Scientist: The target is a bacterial DUF5615 domain-containing protein.

Target sequence: MKFLIDAQLPMRIASLLENLGCDVIHTKNLPLKNATPDSEINKLSILEQRIVITKDKDFLDSFLIKQEPYKLLLITTGNISNKQIEQLFLQNITQIIELFLTYDFLEMTRDSLIIH

Starting nanobody, numbered sequentially along the chain: EVQLLESGGGLVQPGGSLRLSCAASGFTINVYVMSWVRQAPGKGPEWVSGIIPFNGKTYYADSVQGRFTISRDNSKNTLYLQMNSLRAEDTAVYYCARVGPLTFLEDWENIIIDSRGQGTLVTVSS

Predicted complex (target, then binder):
Amino acid sequence: MKFLIDAQLPMRIASLLENLGCDVIHTKNLPLKNATPDSEINKLSILEQRIVITKDKDFLDSFLIKQEPYKLLLITTGNISNKQIEQLFLQNITQIIELFLTYDFLEMTRDSLIIH
Amino acid sequence: EVQLLESGGGLVQPGGSLRLSCAASGFTINVYVMSWVRQAPGKGPEWVSGIIPFNGKTYYADSVQGRFTISRDNSKNTLYLQMNSLRAEDTAVYYCARVGPLTFLEDWENIIIDSRGQGTLVTVSS
Repeated sequence: MKFLIDAQLPMRIASLLENLGCDVIHTKNLPLKNATPDSEINKLSILEQRIVITKDKDFLDSFLIKQEPYKLLLITTGNISNKQIEQLFLQNITQIIELFLTYDFLEMTRDSLIIH
Repeated sequence: EVQLLESGGGLVQPGGSLRLSCAASGFTINVYVMSWVRQAPGKGPEWVSGIIPFNGKTYYADSVQGRFTISRDNSKNTLYLQMNSLRAEDTAVYYCARVGPLTFLEDWENIIIDSRGQGTLVTVSS
């Protein structure tokens, strides 16, 4: 399973997915890093079949209208620490992966994992 | 419901071979860290081997390295342990286990087991 993680999210999320043997790109490791355009993220997602993990609701708009990215995990936890996001992700990582076998769009809130 | 069913245990002479199987149901093994754990009579549990779901990388306890091979067949939702060059100290009940998320890669001595089966007995004796 392949992932592309937005630069606003901590690198630890990439490490947790890599511990499962997933193929993970964090946008900090791309040539333009934090300046990587959404269009390039979407293009890479489609080309390589990478699930995009992001806090940026602009990807929701492109997903609904253009069916880009390939698959989407939208993080809508609000203003919580990186440590809190990492802990929440760890608690849900196995379920997120299982759901992406069937579904294309998931949302992780502070309290729940929502299937769209 | 999550179920794990081990089979293939039995009596074998030293130097012999056995292949253990673990049929999984209620979940897909190809998205989980899977492991074999054994418990010898009168001893605590001992980690034997593990397999990482998405890259298929395998890990072994020093006591079995080079003699045992973990594998899986995703189409059959089944985990395997090929045991070669068996020794008397390999006598144990062998358990198939589904492992929780690894916080550190290769930290198999501190794994958290989500589920395990009832086990299959392997006896290595003359």

Every structure and binding outcome here is predicted, not measured.

The first trial is Y32I+F54M+P101T. Binder Y32 in CDR1 touches target T94 and hydrogen-bonds to E98. F54 in CDR2 contacts target M1, L20, G21, C22 and I97, with a backbone hydrogen bond to L20. P101 in CDR3 rests against target L90 and I93. Quick sanity check: gain, loss, or wash?

Colleague: A predicted loss. M54 keeps the phenylalanine's contacts, but I32 loses target E98, which binder T28 picks up, and T101 loses target I93. Thinner packing along that helix may be responsible. The starting design remains the parent.

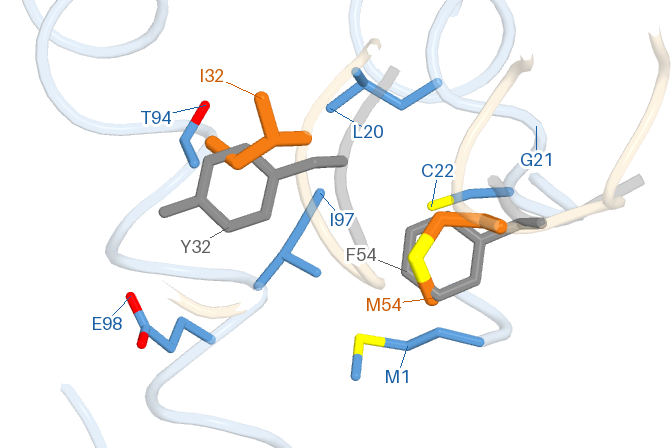
F54M and Y32I, with old side chains in gray, new ones in orange, and target residues including L20, T94 and E98 in blue. Throughout, dashed lines are the polar contacts of just the one model drawn; a bond that most other predictions lack is treated as absent in the text.

Scientist: In V33I+F104D+L105I, the original V33 grazes target L20, while F104 and L105 only brush target N19. Does this give better affinity than the parent has?

Colleague: Yes, better predicted affinity, so it becomes the parent. I33 settles against target L20 and I105 against N19, while D104 stays peripheral. Binder T103 loses its backbone hydrogen bond to target N19. Closer packing by the isoleucines plausibly outweighs that, though no single mutation can be credited.

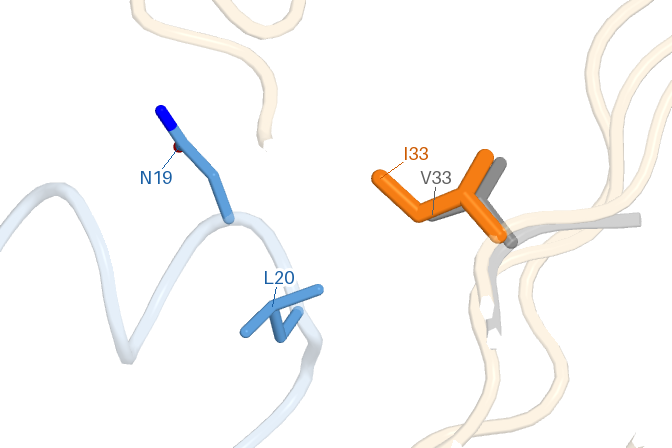
V33I beside target N19 and L20.

Scientist: F54A removes the ring lying among target M1, L20, G21, C22 and I97. Weaker or stronger?

Colleague: Much weaker in the prediction, with no reliable bound arrangement. A methyl group is probably too small to cover this largely nonpolar patch.

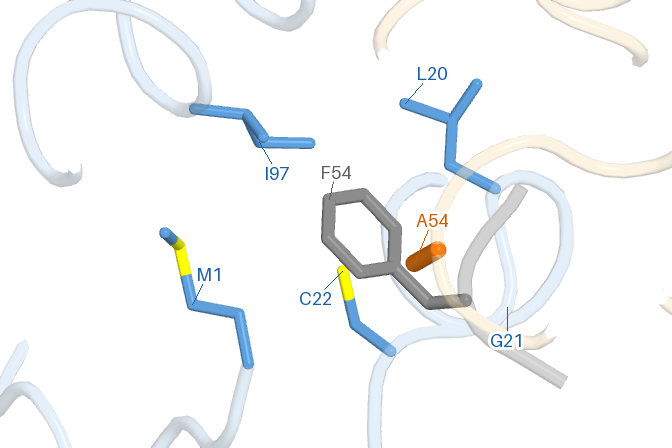
F54A with target M1, L20, G21, C22 and I97.

Scientist: Next is I52Y+D104I+I105L. Binder I52 leans on target L20, D104 skims target N19, and I105 sits against it. Is the variant predicted to strengthen or weaken binding?

Colleague: Predicted to weaken it greatly, and the complex is too uncertain to read contacts from. Tyrosine might crowd target L20, but the CDR3 mutations could also contribute.

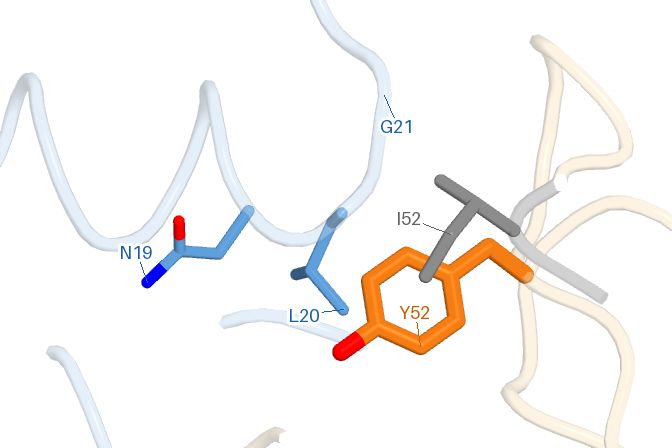
I52Y near target N19, L20 and G21.

Scientist: For V31L+Y32K+F54L, binder V31 touches target I97, E98 and L101, Y32 meets target T94 and E98, and F54 covers the patch around target L20. Would swapping the parent for this variant improve our hit?

Colleague: No, a large predicted setback, without a trustworthy pose. Reshaping three contacting side chains together may spoil the fit, but their effects can't be separated.

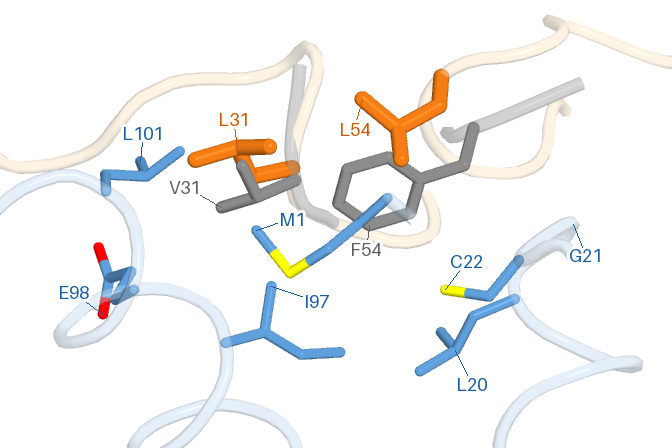
F54L and V31L laid onto the parent's pose, near target L20, I97, E98 and L101.

Scientist: I29F changes a CDR1 residue that has no consistent contact with the target. Does it leave binding intact?

Colleague: Yes, and it improves predicted binding, making this the new parent. F29 makes no lasting contact either, but binder T28 now touches and hydrogen-bonds to target E98, while Y32 gives up its bond there. The larger ring probably acts indirectly, by adjusting the loop's shape.

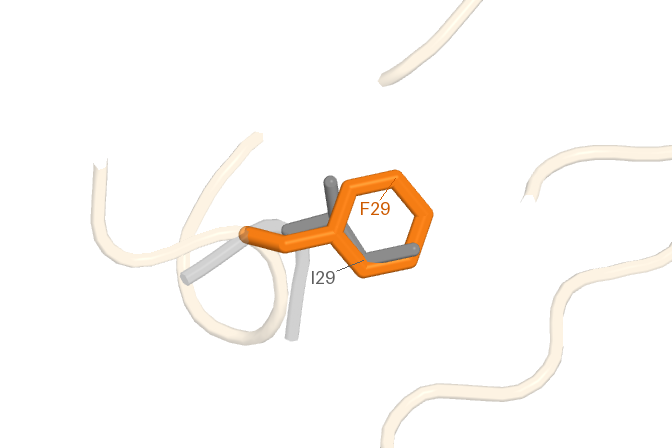
I29F, with no target residue close enough to draw.

Scientist: Now P101T+T103L+I105T, all in CDR3. P101 contacts target L90 and I93, T103 touches L90 too, and I105 meets target N19. Gain, loss, or wash?

Colleague: A large computed loss. L103 keeps target L90 and adds a backbone hydrogen bond to N19, and T105 still reaches N19. However, T101 misses target I93, as in the first trial. Proline's packing and rigidity may both matter, although P101T has company in both cases.

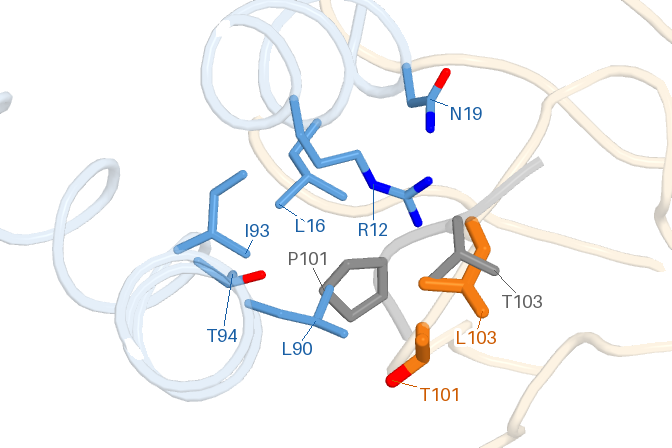
T103L and P101T with target residues including N19, L90 and I93.

Scientist: In N30E+F54L+T103V, binder N30 hardly reaches target L101, F54 spans the patch around target L20 and I97, and T103 rests on target L90. Does this give better affinity than the parent has?

Colleague: Yes, better modelled affinity, and all three mutations carry forward. E30 lies against target L101, and binder V31 gains contact with target E98. V103 keeps target L90 and adds a backbone hydrogen bond to N19. L54 lets go of target M1 and C22 but retains L20, G21, I97 and the backbone bond. The added contacts may explain the gain, and an aromatic ring at 54 appears dispensable here.

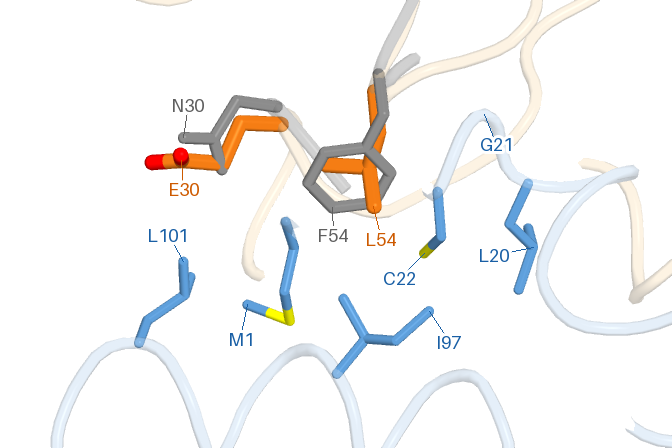
F54L and N30E with target residues including L20, G21, I97 and L101.

Scientist: I33F enlarges a side chain that sits against target L20. Is that binder weaker or stronger?

Colleague: Weaker, by prediction. F33 reaches both N19 and L20 on the target, but binder I52 loses L20, L54 loses its backbone bond, and P101 loses target L90. The ring seems to displace other parts of the interface.

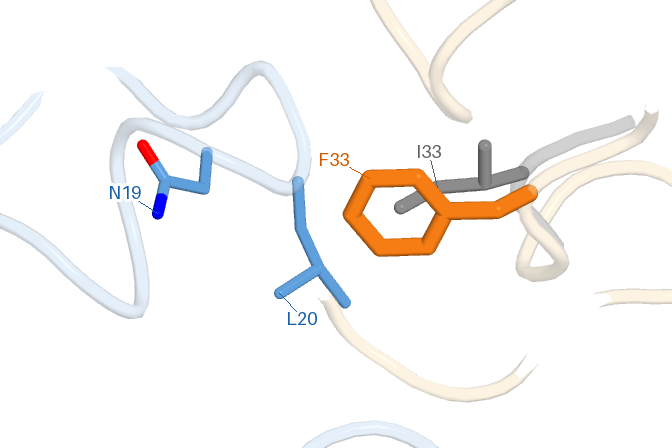
I33F beside target N19 and L20.

Scientist: Take F29I+V103E+E106D. Binder F29 and E106 have no stable target contacts, while V103 touches target L90 and bonds through the backbone to N19. Is this predicted to strengthen or weaken binding?

Colleague: Predicted to weaken it sharply. E103 keeps those contacts and adds a salt bridge to target R12, yet binder T28, E30 and I52 lose their packing against target E98, L101 and L20, respectively. Undoing the favorable I29F may unsettle CDR1, though the other mutations could share the blame.

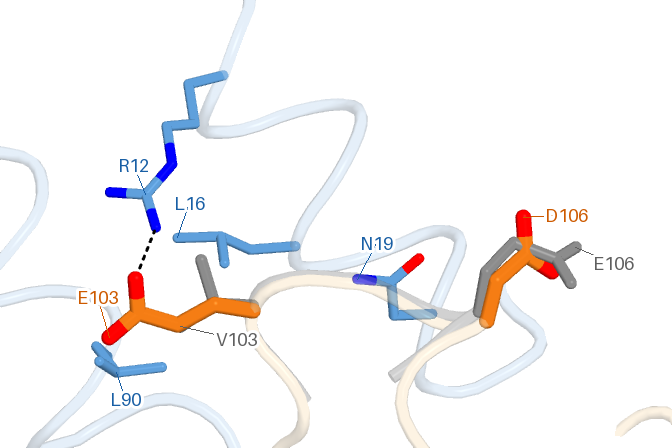
V103E and E106D with target R12, L16, N19 and L90.

Scientist: With T28H+N55Q+L102Y, the old T28 hydrogen-bonds to target E98, N55 lies against target G21, and L102 makes a backbone bond to target N19. Would swapping to this variant improve our hit?

Colleague: No, a major predicted setback, and no dependable complex emerges. Histidine may not reproduce threonine's hydrogen bond, or the larger side chains may not fit, but there are no contacts to confirm either idea.

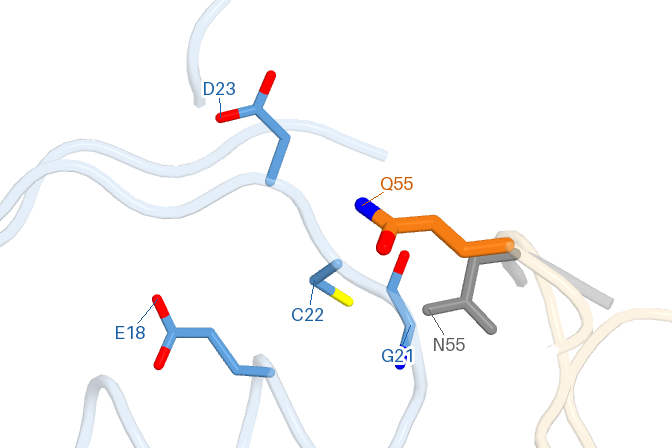
N55Q near target E18, G21, C22 and D23.

Scientist: V31H+I52L+N55T alters V31, against target I97, E98 and L101, along with I52 on target L20 and N55 on target G21. Does it leave binding intact?

Colleague: No, it badly impairs predicted binding and leaves the binder's placement uncertain. A polar ring may suit valine's mostly hydrophobic site poorly, and altered branching in CDR2 could add to the cost.

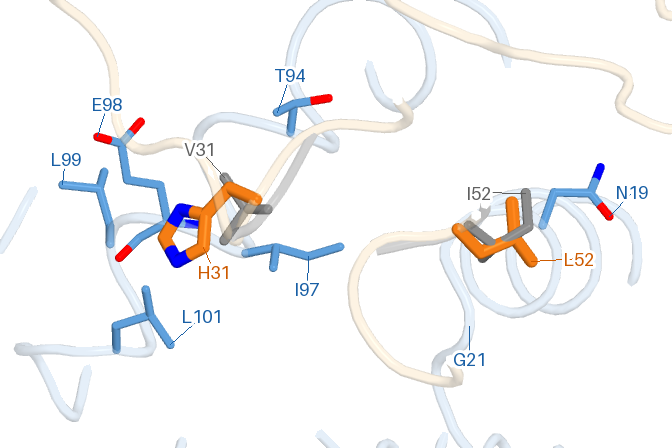
V31H and I52L laid onto the parent's pose, near target N19, G21, I97 and L101.

Scientist: P53M replaces the CDR2 proline resting on target L20. Quick check: gain, loss, or wash?

Colleague: A heavy predicted loss. M53 finds no steady contact, L54 loses its backbone bond to target L20, and E30 leaves target L101. New hydrogen bonds from T28's backbone and Y32 to target E98 don't compensate. Proline likely holds CDR2 in the shape that fits.

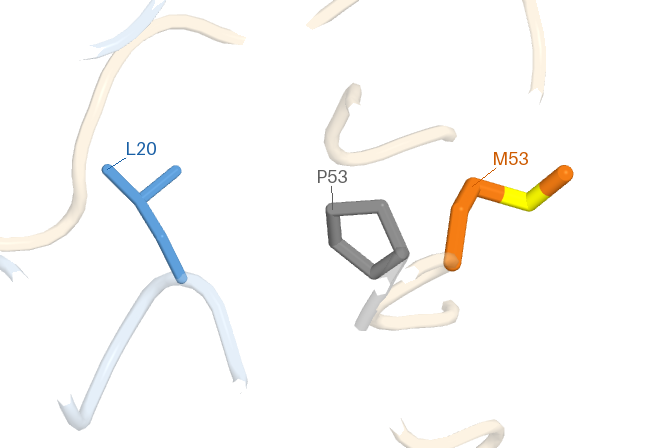
P53M beside target L20.

Scientist: Consider I33S+L54V+N55H. Binder I33 touches target L20, L54 contacts target L20, G21 and I97, and N55 also meets G21. Does this improve on the parent's affinity?

Colleague: No, expected affinity is far poorer, with no convincing docked structure. Shortening two hydrophobic side chains, and making one polar, probably leaves target L20 poorly covered. The histidine's share is unclear.

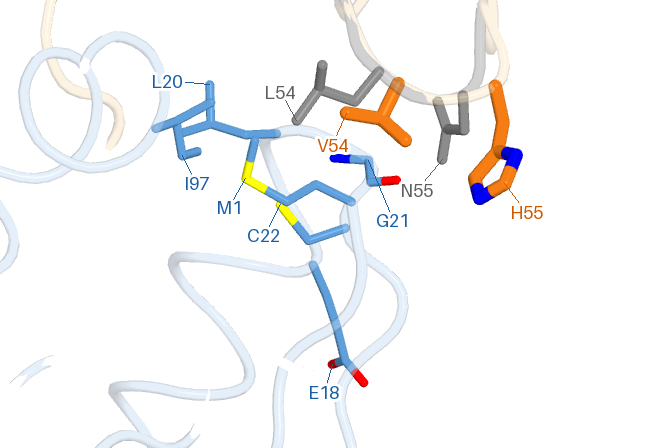
L54V and N55H laid onto the parent's pose, near target L20, G21 and I97.

Scientist: I52M puts an unbranched chain where isoleucine presses on target L20. Weaker or stronger?

Colleague: Far weaker, as modelled. M52 only grazes target N19 and L20, and binder E30, L54 and P101 lose target L101, I97 and L90, respectively. In return, Y32 bonds to target E98, L102 touches target L90, and D104 forms a salt bridge with target R12. Isoleucine's compact shape seems to matter more than those additions.

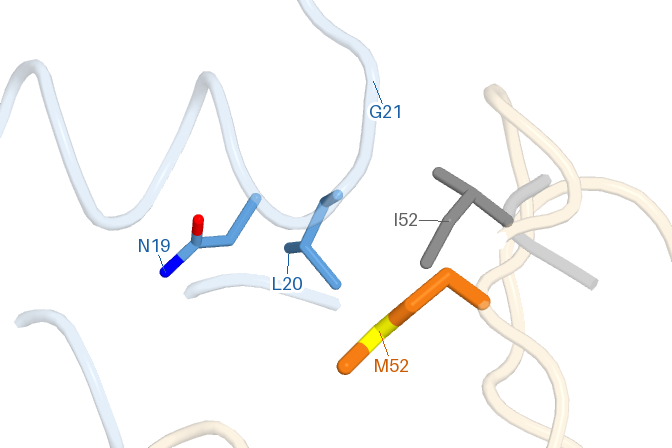
I52M near target N19, L20 and G21.

Scientist: D104N removes the charge from a residue that just brushes target N19. Is it predicted to strengthen or weaken binding?

Colleague: Neither; predicted binding stays about the same, and the parent is kept. N104 has the same glancing contact, suggesting that the negative charge contributes little.

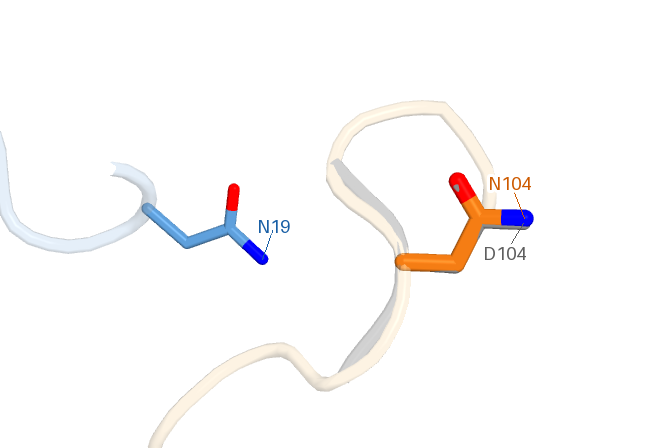
D104N beside target N19.

Scientist: Which design ranks best overall?

Colleague: The one from the eighth trial, carrying I29F+N30E+V33I+F54L+T103V+F104D+L105I. Its predicted binding is far better than the start's, and its interface is modelled with confidence.

Its sequence: EVQLLESGGGLVQPGGSLRLSCAASGFTFEVYIMSWVRQAPGKGPEWVSGIIPLNGKTYYADSVQGRFTISRDNSKNTLYLQMNSLRAEDTAVYYCARVGPLVDIEDWENIIIDSRGQGTLVTVSS

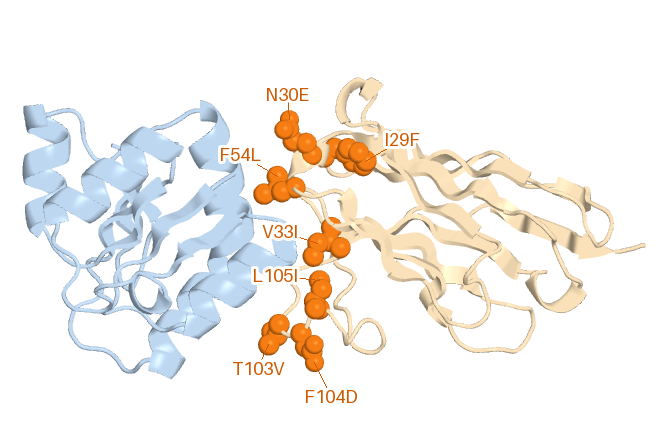
The final complex, with the target in pale blue, the binder in pale orange, and side chains that differ from the start as orange spheres.

Scientist: What does this target want from a binder?

Colleague: The predictions favor snug hydrophobic packing around target L20, supplied by binder I33, I52, P53 and L54. That means isoleucine at 33 and 52, proline at 53, and a sizeable nonpolar side chain at 54 with its backbone bond preserved. Beside them, N55 covers target G21.

Along the target's helical surface from L90 to L101, they favor compact nonpolar residues at binder 31, 101 and 103, with Y32 on target T94, E30 on target L101, and T28 hydrogen-bonding to target E98. F29 appears to support CDR1 indirectly. Target N19 takes backbone bonds from binder L102 and V103 and packing from I105, while binder 104 accepts aspartate or asparagine.

They disfavor an aromatic ring at 33, alanine at 54, and flexible methionine at 52 or 53. They also count against gaining a salt bridge or hydrogen bond at the expense of the packing around target L20.